# Tuning an antibody interface against an EthD domain protein

A surface that mixes acidic and hydrophobic side chains poses a chemical problem: a binder must cover the nonpolar groups without stranding the charged ones away from water or a polar partner. The target here, a bacterial EthD domain-containing protein, presents such a site, with aromatic residues lying near helices that carry glutamate, aspartate and alanine.

Target sequence: MLKFMVVVYRRADLTPEQFRRHFEQVHGPLAKKLPGLRRYVQNYVGADSSRESPGWDAIVELYFDDRAAMEAAWESAEGAASDADLPEFADMARTTWSVVEEVGVLP

Starting antibody Fv: VH: EVQLVQSGAEVKKPGASVKVSCKASGYGYILTVIHWVRQAPGQGLEWIGGIKIMFEKPIYRRKFQGRVTMTADTSTSTVYMELSSLRSEDTAVYYCARQDLSKVAYWGQGTLVTVSS VL: DVQVTQSPSSLSASVGDRVTITCRSSQSIDPSDPFNYFSWYLHKPGKAPQLLIYEVSNLQSGVPDRFSGSGSGTDFTLTISSLQPEDFATYYCMQSDKHRVTFGQGTKVEIK

A model of the two together, with the target as the first chain:
Amino acid sequence: MLKFMVVVYRRADLTPEQFRRHFEQVHGPLAKKLPGLRRYVQNYVGADSSRESPGWDAIVELYFDDRAAMEAAWESAEGAASDADLPEFADMARTTWSVVEEVGVLP
Amino acid sequence: EVQLVQSGAEVKKPGASVKVSCKASGYGYILTVIHWVRQAPGQGLEWIGGIKIMFEKPIYRRKFQGRVTMTADTSTSTVYMELSSLRSEDTAVYYCARQDLSKVAYWGQGTLVTVSS
Amino acid sequence: DVQVTQSPSSLSASVGDRVTITCRSSQSIDPSDPFNYFSWYLHKPGKAPQLLIYEVSNLQSGVPDRFSGSGSGTDFTLTISSLQPEDFATYYCMQSDKHRVTFGQGTKVEIK
Repeated sequence: MLKFMVVVYRRADLTPEQFRRHFEQVHGPLAKKLPGLRRYVQNYVGADSSRESPGWDAIVELYFDDRAAMEAAWESAEGAASDADLPEFADMARTTWSVVEEVGVLP
Repeated sequence: EVQLVQSGAEVKKPGASVKVSCKASGYGYILTVIHWVRQAPGQGLEWIGGIKIMFEKPIYRRKFQGRVTMTADTSTSTVYMELSSLRSEDTAVYYCARQDLSKVAYWGQGTLVTVSS
Repeated sequence: DVQVTQSPSSLSASVGDRVTITCRSSQSIDPSDPFNYFSWYLHKPGKAPQLLIYEVSNLQSGVPDRFSGSGSGTDFTLTISSLQPEDFATYYCMQSDKHRVTFGQGTKVEIK
């Protein structure tokens, strides 16, 4: 399994509610169609009265069999549609991604 | 705000190599390609190749295959194009350009490479 | 390799004229493929090329609406509805297929 992660920052002109609605209801259905995608998780900043916002608004986890599968997914028509939707909710200057090495310290 | 900033002008002798850098600010889309395009004096625009920056995978125009190497350093957001076995006809202004999906809108300022004895 | 033939190679025009430039590609554009697309550029000496039209007919942000693009398959047209003094430049069409780029030869638009 290869894990691809996206740290998503909300567009400044959107409320957290507008951001989440689009991301969950519009972007999610687009991104879940990525070929070879095994698992897709959107992690939103939760309510935490003990601290201020962490700065980012969501962390996305995408799982593929290997690097070739992940690259093919982004080069597909579904990948292009998903990528093209990012500006509808994400701050394109701040939003970033990486392939990550997942280490299960406690399964 | 995307800016592409290229390294400065180079003067080279025939048979040498040149390495031009292109530093991009900000990321953009997941599938982003940096293209290299040149214009020799009195000539049109000529595509040399491109590199899928996040995958570090180059695509070269057949004419340049074997003489060109494109690399990416994602830690510095910099792409490099190296052209070897230089000839006088390689004298040109070299541009980097960023493709976001199906749009190539952001261009570097250009780098003049002069090949002369 | 994809070949793109642009015509005319040059033209003379006056401010206010309607200008039409055409390109023909040896390979048809597949509109269902997001990495098979066609664009138009303006280029002035000493400056980087400027994107005018992307994906055949979409006007780039900040480009005046006197510029328009049309076409399909292998035949494409750039139109300038009313030529302005700043429009005297060389124009290039460009086709990309799977990130491989081909430019037309260019059309120099000169003041009459």

All structures and binding effects described here are computational predictions, not measurements. Numbering is sequential along each chain. Binder residues are labelled heavy or light, and all others belong to the target. Each mutant is compared with the template, the best design so far.

## Light p.Pro34Met

Light Pro34, in CDR-L1, rests against target Ala77 and Ala80. Following the swap to methionine, predicted binding is reduced, and the starting design remains the template. Methionine touches only Ala80, and heavy Phe55 loses contact with Met70. A compact ring may suit these small helical residues better than a long, flexible chain.

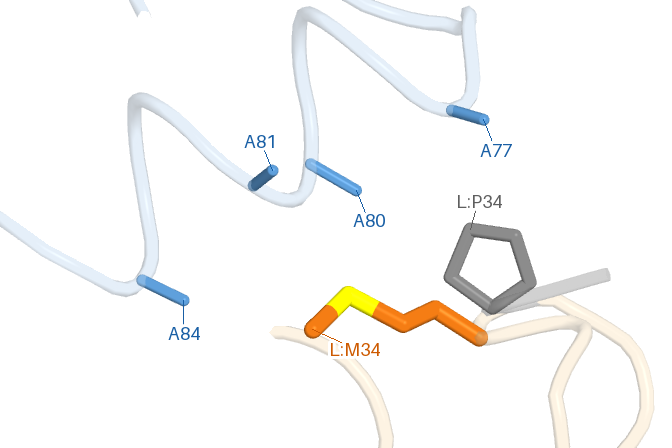
Light p.Pro34Met, with the old side chain in gray, the new in orange, and target Ala77, Ala80, Ala81 and Ala84 in blue. Here and below, any dashes link polar atoms that lie close in one sampled model; the discussion ignores those that don't recur across predictions.

## Heavy p.Ile30Arg/p.Lys57Asn

Heavy Ile30, in CDR-H1, nestles against target Phe4, Trp74 and Trp97 while its backbone hydrogen-bonds to Asp83. Heavy Lys57, in CDR-H2, forms a salt bridge with Glu71. Evaluated together, the swaps badly hurt modelled binding and are dropped. Arginine keeps the backbone bond and Trp97 but loses the other rings, while asparagine finds no lasting partner. Either charge among the aromatics or the missing salt bridge could be responsible.

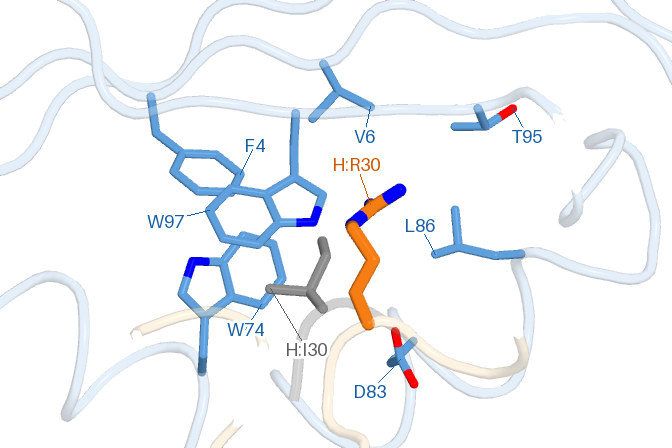
Heavy p.Ile30Arg with target Phe4, Trp74, Asp83 and Trp97.

## Heavy p.Tyr29Ser

Heavy Tyr29, in CDR-H1, lies across target Asp83, Pro87 and Met92. Put simply, serine is predicted to make the binder hold less tightly, so tyrosine stays. Serine hydrogen-bonds to Asp83 but gives up Pro87 and Met92, and heavy Leu31 repacks, losing its backbone bond to Asp83. The new polar contact probably cannot replace the ring's broad coverage.

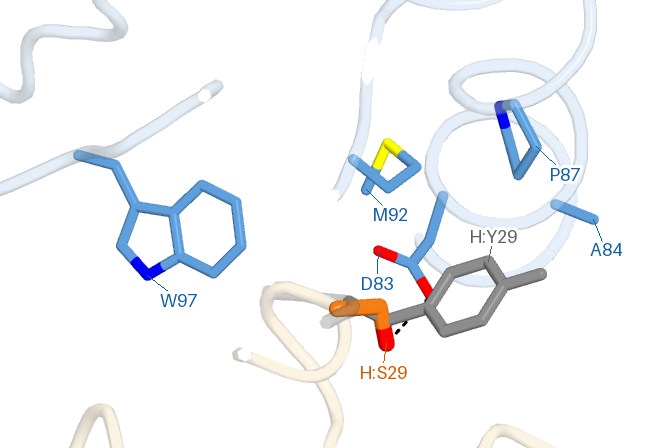
Heavy p.Tyr29Ser with target Asp83, Pro87 and Met92.

## Heavy p.Lys52Arg/p.Met54Thr

In CDR-H2, heavy Lys52 forms a salt bridge with target Glu75, and heavy Met54 touches Trp97. Following both swaps, predicted binding is enhanced, and this mutant becomes the template. Arginine preserves the bridge, while threonine meets Phe4 and hydrogen-bonds to Trp97. Heavy Leu31 gains packing against Trp74, Ala80 and Asp83, although heavy Tyr27 leaves Thr96. Threonine's methyl and hydroxyl plausibly suit its aromatic neighbours, but this pair alone cannot show which swap helps.

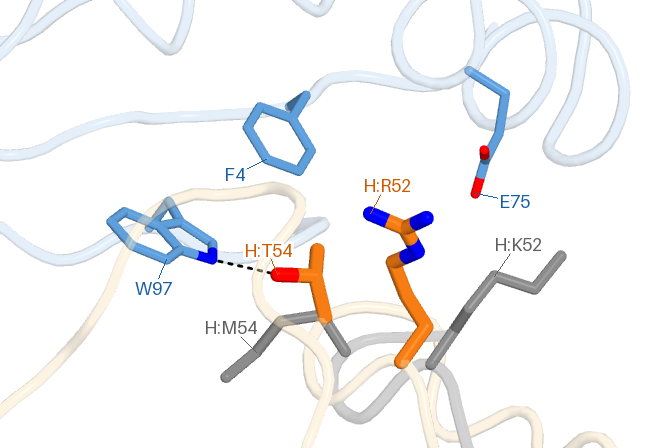
Heavy p.Lys52Arg/p.Met54Thr with target Phe4, Glu75 and Trp97.

## Heavy p.Phe55Arg

Heavy Phe55, in CDR-H2, covers target Met70, Glu71, Trp74 and Glu75 along a helix. On evaluation, arginine severely hurts predicted binding and is rejected. The mutant cannot be placed reliably on the target, so its contacts are unknown. Despite the nearby acids, this spot seems to need a broad nonpolar face more than a positive charge.

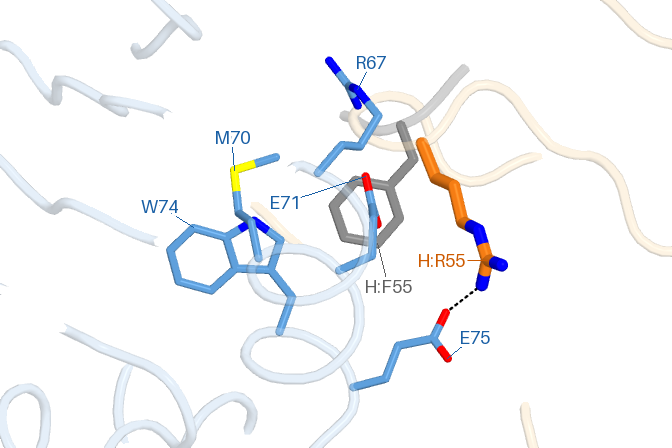
Heavy p.Phe55Arg with target Met70, Glu71, Trp74 and Glu75.

## Heavy p.Ile30Tyr/p.Arg52Tyr

Heavy Ile30 sits against the target's aromatic cluster of Phe4, Trp74 and Trp97, and heavy Arg52 pairs with Glu75. In short, the tyrosines are expected to make the binder stick far less tightly, and neither is kept. Heavy Tyr30 extends to Val6 and Leu86, but heavy Thr54 loses Phe4 and Trp97. Heavy Tyr52 touches and hydrogen-bonds to Glu75 without balancing its charge. Crowding and the lost salt bridge are both plausible causes.

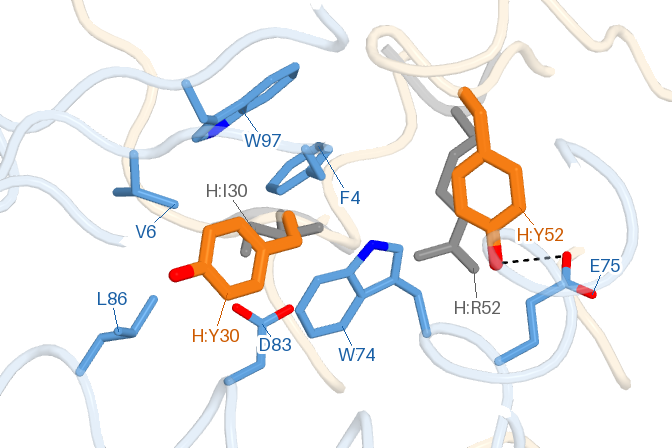
Heavy p.Ile30Tyr/p.Arg52Tyr with target Phe4, Val6, Trp74, Glu75, Leu86 and Trp97.

## Heavy p.Phe55Trp

The ring of heavy Phe55 lies on target Met70, Glu71, Trp74 and Glu75. Following its enlargement to tryptophan, computed binding is essentially unaltered, and the template retains phenylalanine. Tryptophan preserves those contacts and adds a backbone hydrogen bond to Arg67, while heavy Ile30 reaches Leu86. Either aromatic apparently covers the helix adequately.

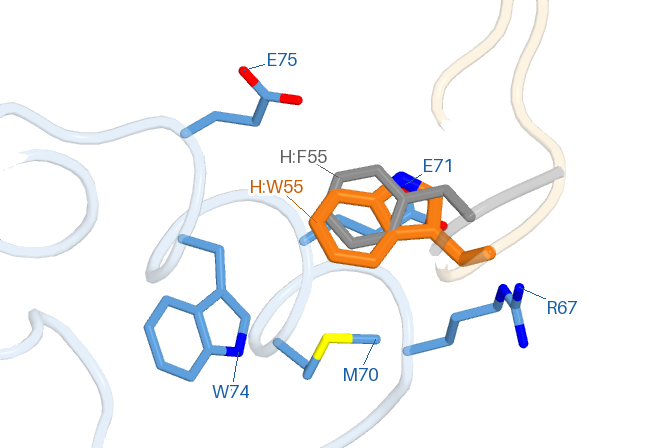
Heavy p.Phe55Trp with target Arg67, Met70, Glu71, Trp74 and Glu75.

## Heavy p.Ile30Leu/p.Phe55Pro

Heavy Ile30 contacts the aromatic cluster and heavy Phe55 the adjoining helix, and both touch target Trp74. When evaluated, this pair greatly hurts predicted binding and is discarded. No dependable bound arrangement emerges. Proline removes an aromatic face and constrains the backbone, while leucine moves a branch point, but their effects cannot be separated.

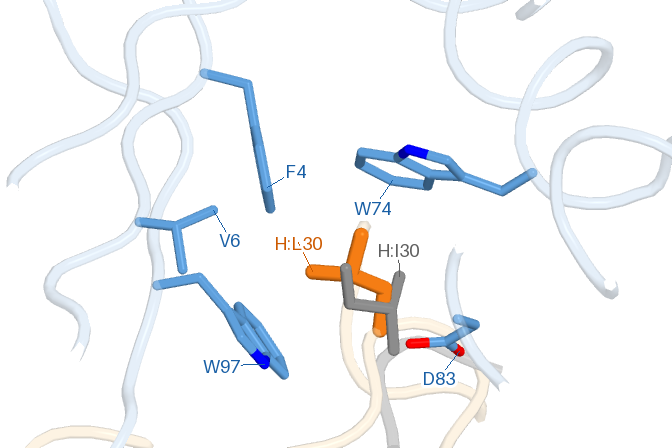
Heavy p.Ile30Leu with target Phe4, Val6, Trp74, Asp83 and Trp97.

## Heavy p.Ile30His/p.Lys57Met

Heavy Ile30 offers the aromatic cluster a hydrocarbon surface, and heavy Lys57 offers target Glu71 a countercharge. Put simply, these swaps make the modelled grip much looser, and the template stands. The mutant's position on the target is too uncertain to assign contacts. A polar ring in the cluster, the loss of the lysine's charge, or both may be costly.

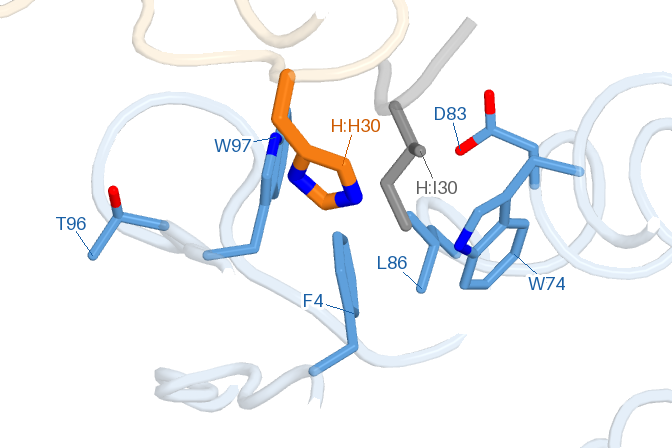
Heavy p.Ile30His, overlaid on the template's pose, with target Phe4, Trp74, Asp83 and Trp97.

## Heavy p.Leu31Gly

Heavy Leu31, in CDR-H1, touches target Trp74, Glu75, Ala80 and Asp83, and its backbone hydrogen-bonds to Asp83. Following removal of the side chain, predicted binding is about the same, and leucine remains. Glycine loses the packing but preserves the bond, while light Phe35 leaves Ser76. The backbone may matter more here than the side chain's coverage.

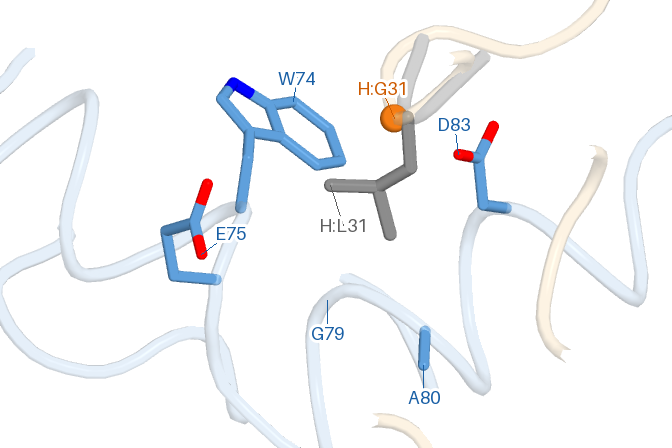
Heavy p.Leu31Gly with target Trp74, Glu75, Ala80 and Asp83.

## Heavy p.Thr54Phe/light p.Pro34Trp

Heavy Thr54 touches target Phe4 and hydrogen-bonds to Trp97, while light Pro34 meets Ala77 and Ala80. Evaluated jointly, the swaps sharply hurt computed binding and are set aside. Phenylalanine leans on Trp97 but forfeits the bond and Phe4. Tryptophan shifts along the helix to Ala80, Ala81 and Ala84. Either ring may be too bulky for its place.

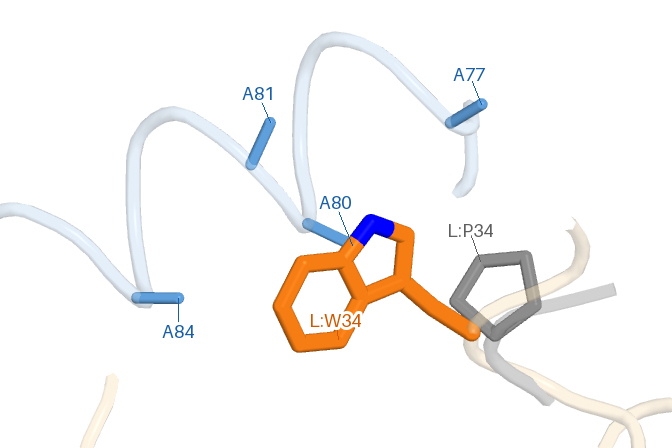
Light p.Pro34Trp with target Ala77, Ala80, Ala81 and Ala84.

## Light p.Phe35Val

Light Phe35, in CDR-L1, rests on target Glu75 and Ser76. In plain terms, valine is predicted to make the binder stick less tightly, so phenylalanine stays. Valine makes no consistent contact, and light Pro34 loses Ala80. The shorter side chain probably cannot span the gap to the target.

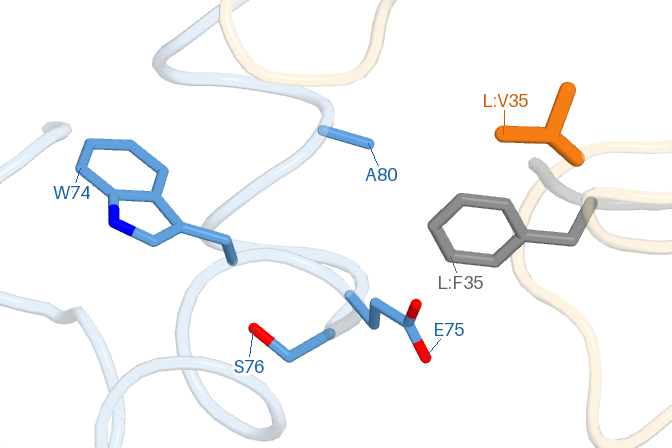
Light p.Phe35Val with target Trp74, Glu75, Ser76 and Ala80.

## Light p.His99Lys

Light His99, in CDR-L3, hydrogen-bonds to target Glu75. Following the swap to lysine, modelled binding is enhanced, and this mutant becomes the template. The new lysine has no stable target contact of its own. Instead, neighbouring light Lys98 now lies against Glu75 and hydrogen-bonds to its backbone, and heavy Arg52 adds packing there. The benefit appears indirect, perhaps through a loop adjustment or extra positive charge near an acidic surface.

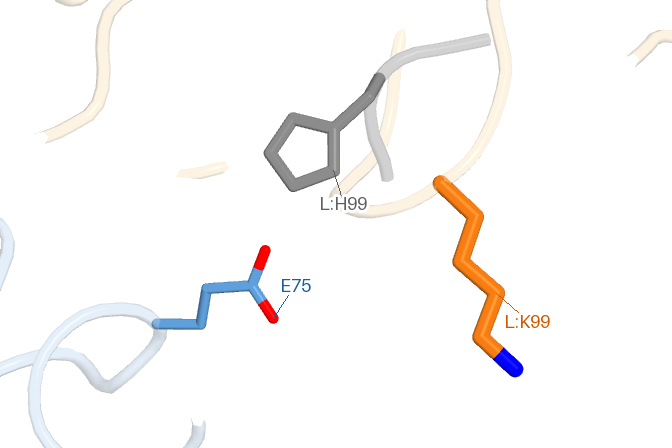
Light p.His99Lys with target Glu75.

## Heavy p.Ile30Tyr/light p.Pro34Trp

Heavy Ile30 meets the aromatic cluster, and light Pro34 covers target Ala77 and Ala80. On evaluation, the combination badly hurts predicted binding and is dropped. Tryptophan adds Ala81 and tyrosine again reaches Val6 and Leu86, but heavy Thr54 loses Phe4 and Trp97, and heavy Phe55 loses Met70. Both mutants bearing heavy Tyr30 disturb heavy Thr54, suggesting that the ring gains contacts at the threonine's expense, although the light swap may share the blame.

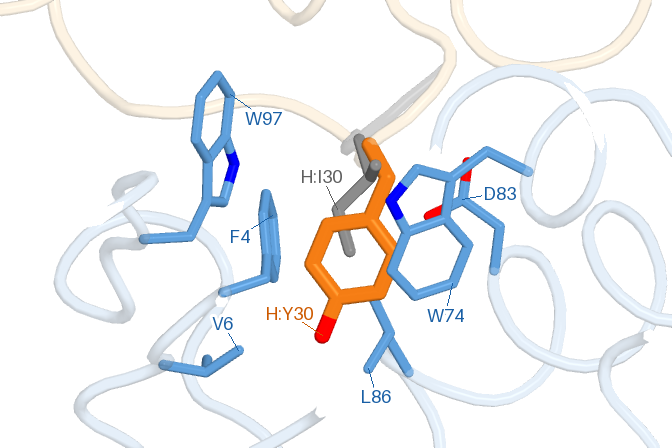
Heavy p.Ile30Tyr with target Phe4, Val6, Trp74, Leu86 and Trp97.

## Heavy p.Tyr27Phe/p.Leu101Val

Heavy Tyr27, in CDR-H1, contacts target loop residues Ala93 and Arg94, and heavy Leu101, in CDR-H3, touches Ala84. Put simply, the pair is expected to loosen binding greatly, and the template is unchanged. Phenylalanine only grazes Met92, Thr95 and Trp97, whereas valine still meets Ala84. The tyrosine hydroxyl may help seat its ring, though a cost from shortening the leucine cannot be excluded.

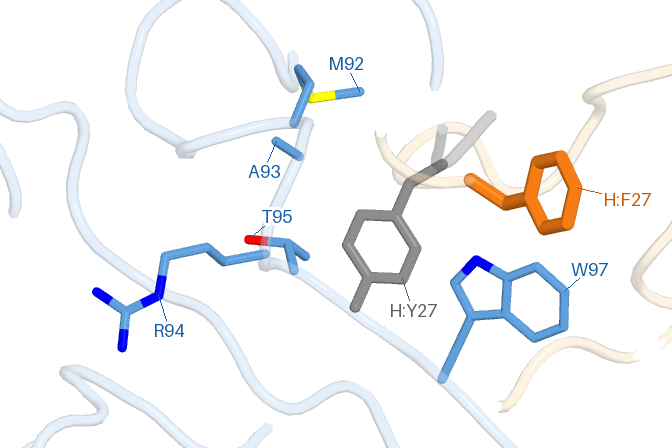
Heavy p.Tyr27Phe with target Met92, Ala93, Arg94, Thr95 and Trp97.

## Heavy p.Thr54Arg

Heavy Thr54 bridges the target strand residues Phe4 and Trp97. Following the swap to arginine, predicted binding is reduced, so threonine is retained. Arginine touches Trp97 without the hydrogen bond or the Phe4 contact, just as methionine and phenylalanine do. A small hydroxyl-bearing residue seems to fit here in a way that larger ones cannot.

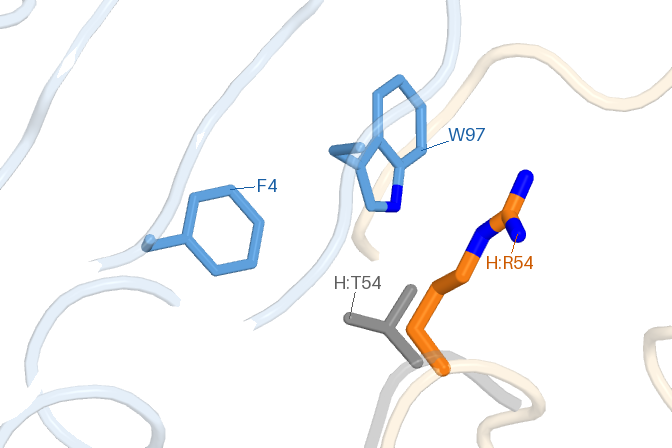
Heavy p.Thr54Arg with target Phe4 and Trp97.

## Heavy p.Arg52Lys

Heavy Arg52 lies against target Glu75 and forms a salt bridge with it. When evaluated, the return to lysine neither helps nor hurts computed binding, and arginine stays. Lysine makes the same interactions, while heavy Tyr27 gains Thr96 and Trp97. Either cation apparently serves, which points to heavy p.Met54Thr as the likely source of the earlier paired gain.

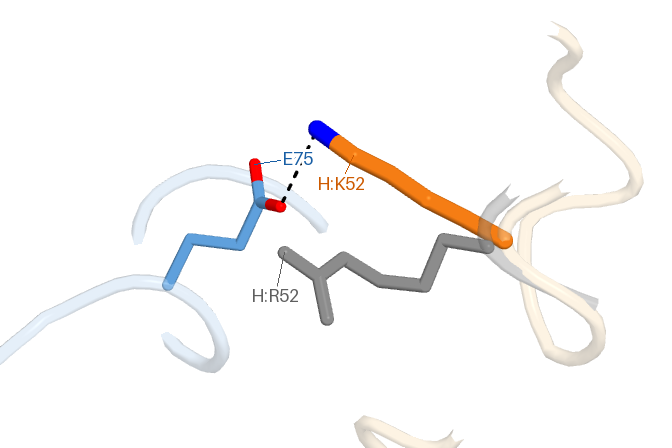
Heavy p.Arg52Lys with target Glu75.

## Heavy p.Leu31Asn

Heavy Leu31 sits among target Trp74, Glu75, Ala80 and Asp83, with its backbone bonded to Asp83. In short, asparagine is predicted to make the binder hold less tightly and is not adopted. It keeps that bond and the Trp74 contact and adds hydrogen bonds to Asp83 and the Trp74 backbone, but the other packing disappears, and light Phe35 leaves Ser76. Since glycine is tolerated, lost packing is an unlikely explanation by itself. Stripping water from the amide may cost more than its new bonds repay.

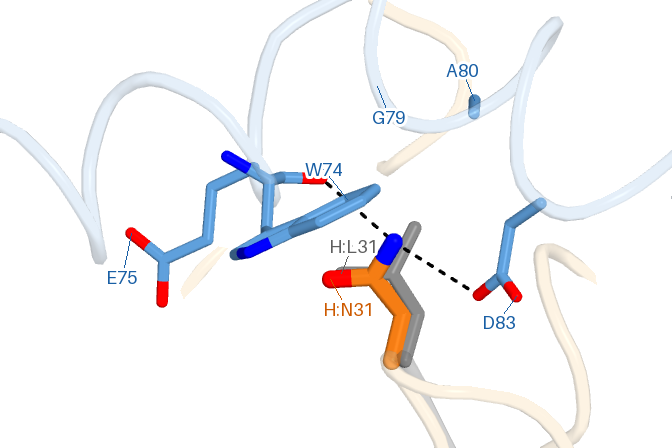
Heavy p.Leu31Asn with target Trp74, Glu75, Ala80 and Asp83.

## The resulting design

The best design carries heavy p.Lys52Arg/p.Met54Thr and light p.His99Lys. Its predicted binding is far better than that of the starting Fv, and its interface is modelled with confidence.

Final sequence: VH: EVQLVQSGAEVKKPGASVKVSCKASGYGYILTVIHWVRQAPGQGLEWIGGIRITFEKPIYRRKFQGRVTMTADTSTSTVYMELSSLRSEDTAVYYCARQDLSKVAYWGQGTLVTVSS VL: DVQVTQSPSSLSASVGDRVTITCRSSQSIDPSDPFNYFSWYLHKPGKAPQLLIYEVSNLQSGVPDRFSGSGSGTDFTLTISSLQPEDFATYYCMQSDKKRVTFGQGTKVEIK

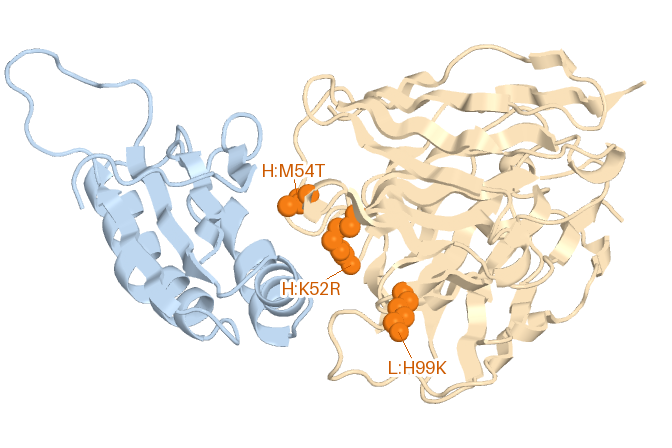
The whole final complex, with the target in pale blue, the binder in pale orange and the side chains that differ from the start as orange spheres.

## What this target wants from a binder

The predictions favor compact residues against target Phe4, Trp74 and Trp97, namely nonpolar heavy Ile30 and hydrogen-bonding heavy Thr54. Every replacement of heavy Ile30 fares much worse, though always alongside another swap. Around this core, the predictions favor aromatic rings at heavy 29, heavy 55 and light 35, and proline at light 34 against the helical alanines. Heavy Tyr27 and heavy Leu101 are best retained, on the evidence of their joint replacement.

Among the target's acids, Asp83 takes backbone hydrogen bonds from heavy 30 and 31, with leucine or glycine acceptable at the latter. Glu75 suits either arginine or lysine at heavy 52, with lysine at light 99 apparently helping indirectly. Glu71 pairs with heavy Lys57, whose separate value is untested.

The predictions argue against bulky residues in the core, against giving up the surrounding rings, and against exchanging nonpolar side chains for polar ones merely because a hydrogen bond or an opposite charge is within reach.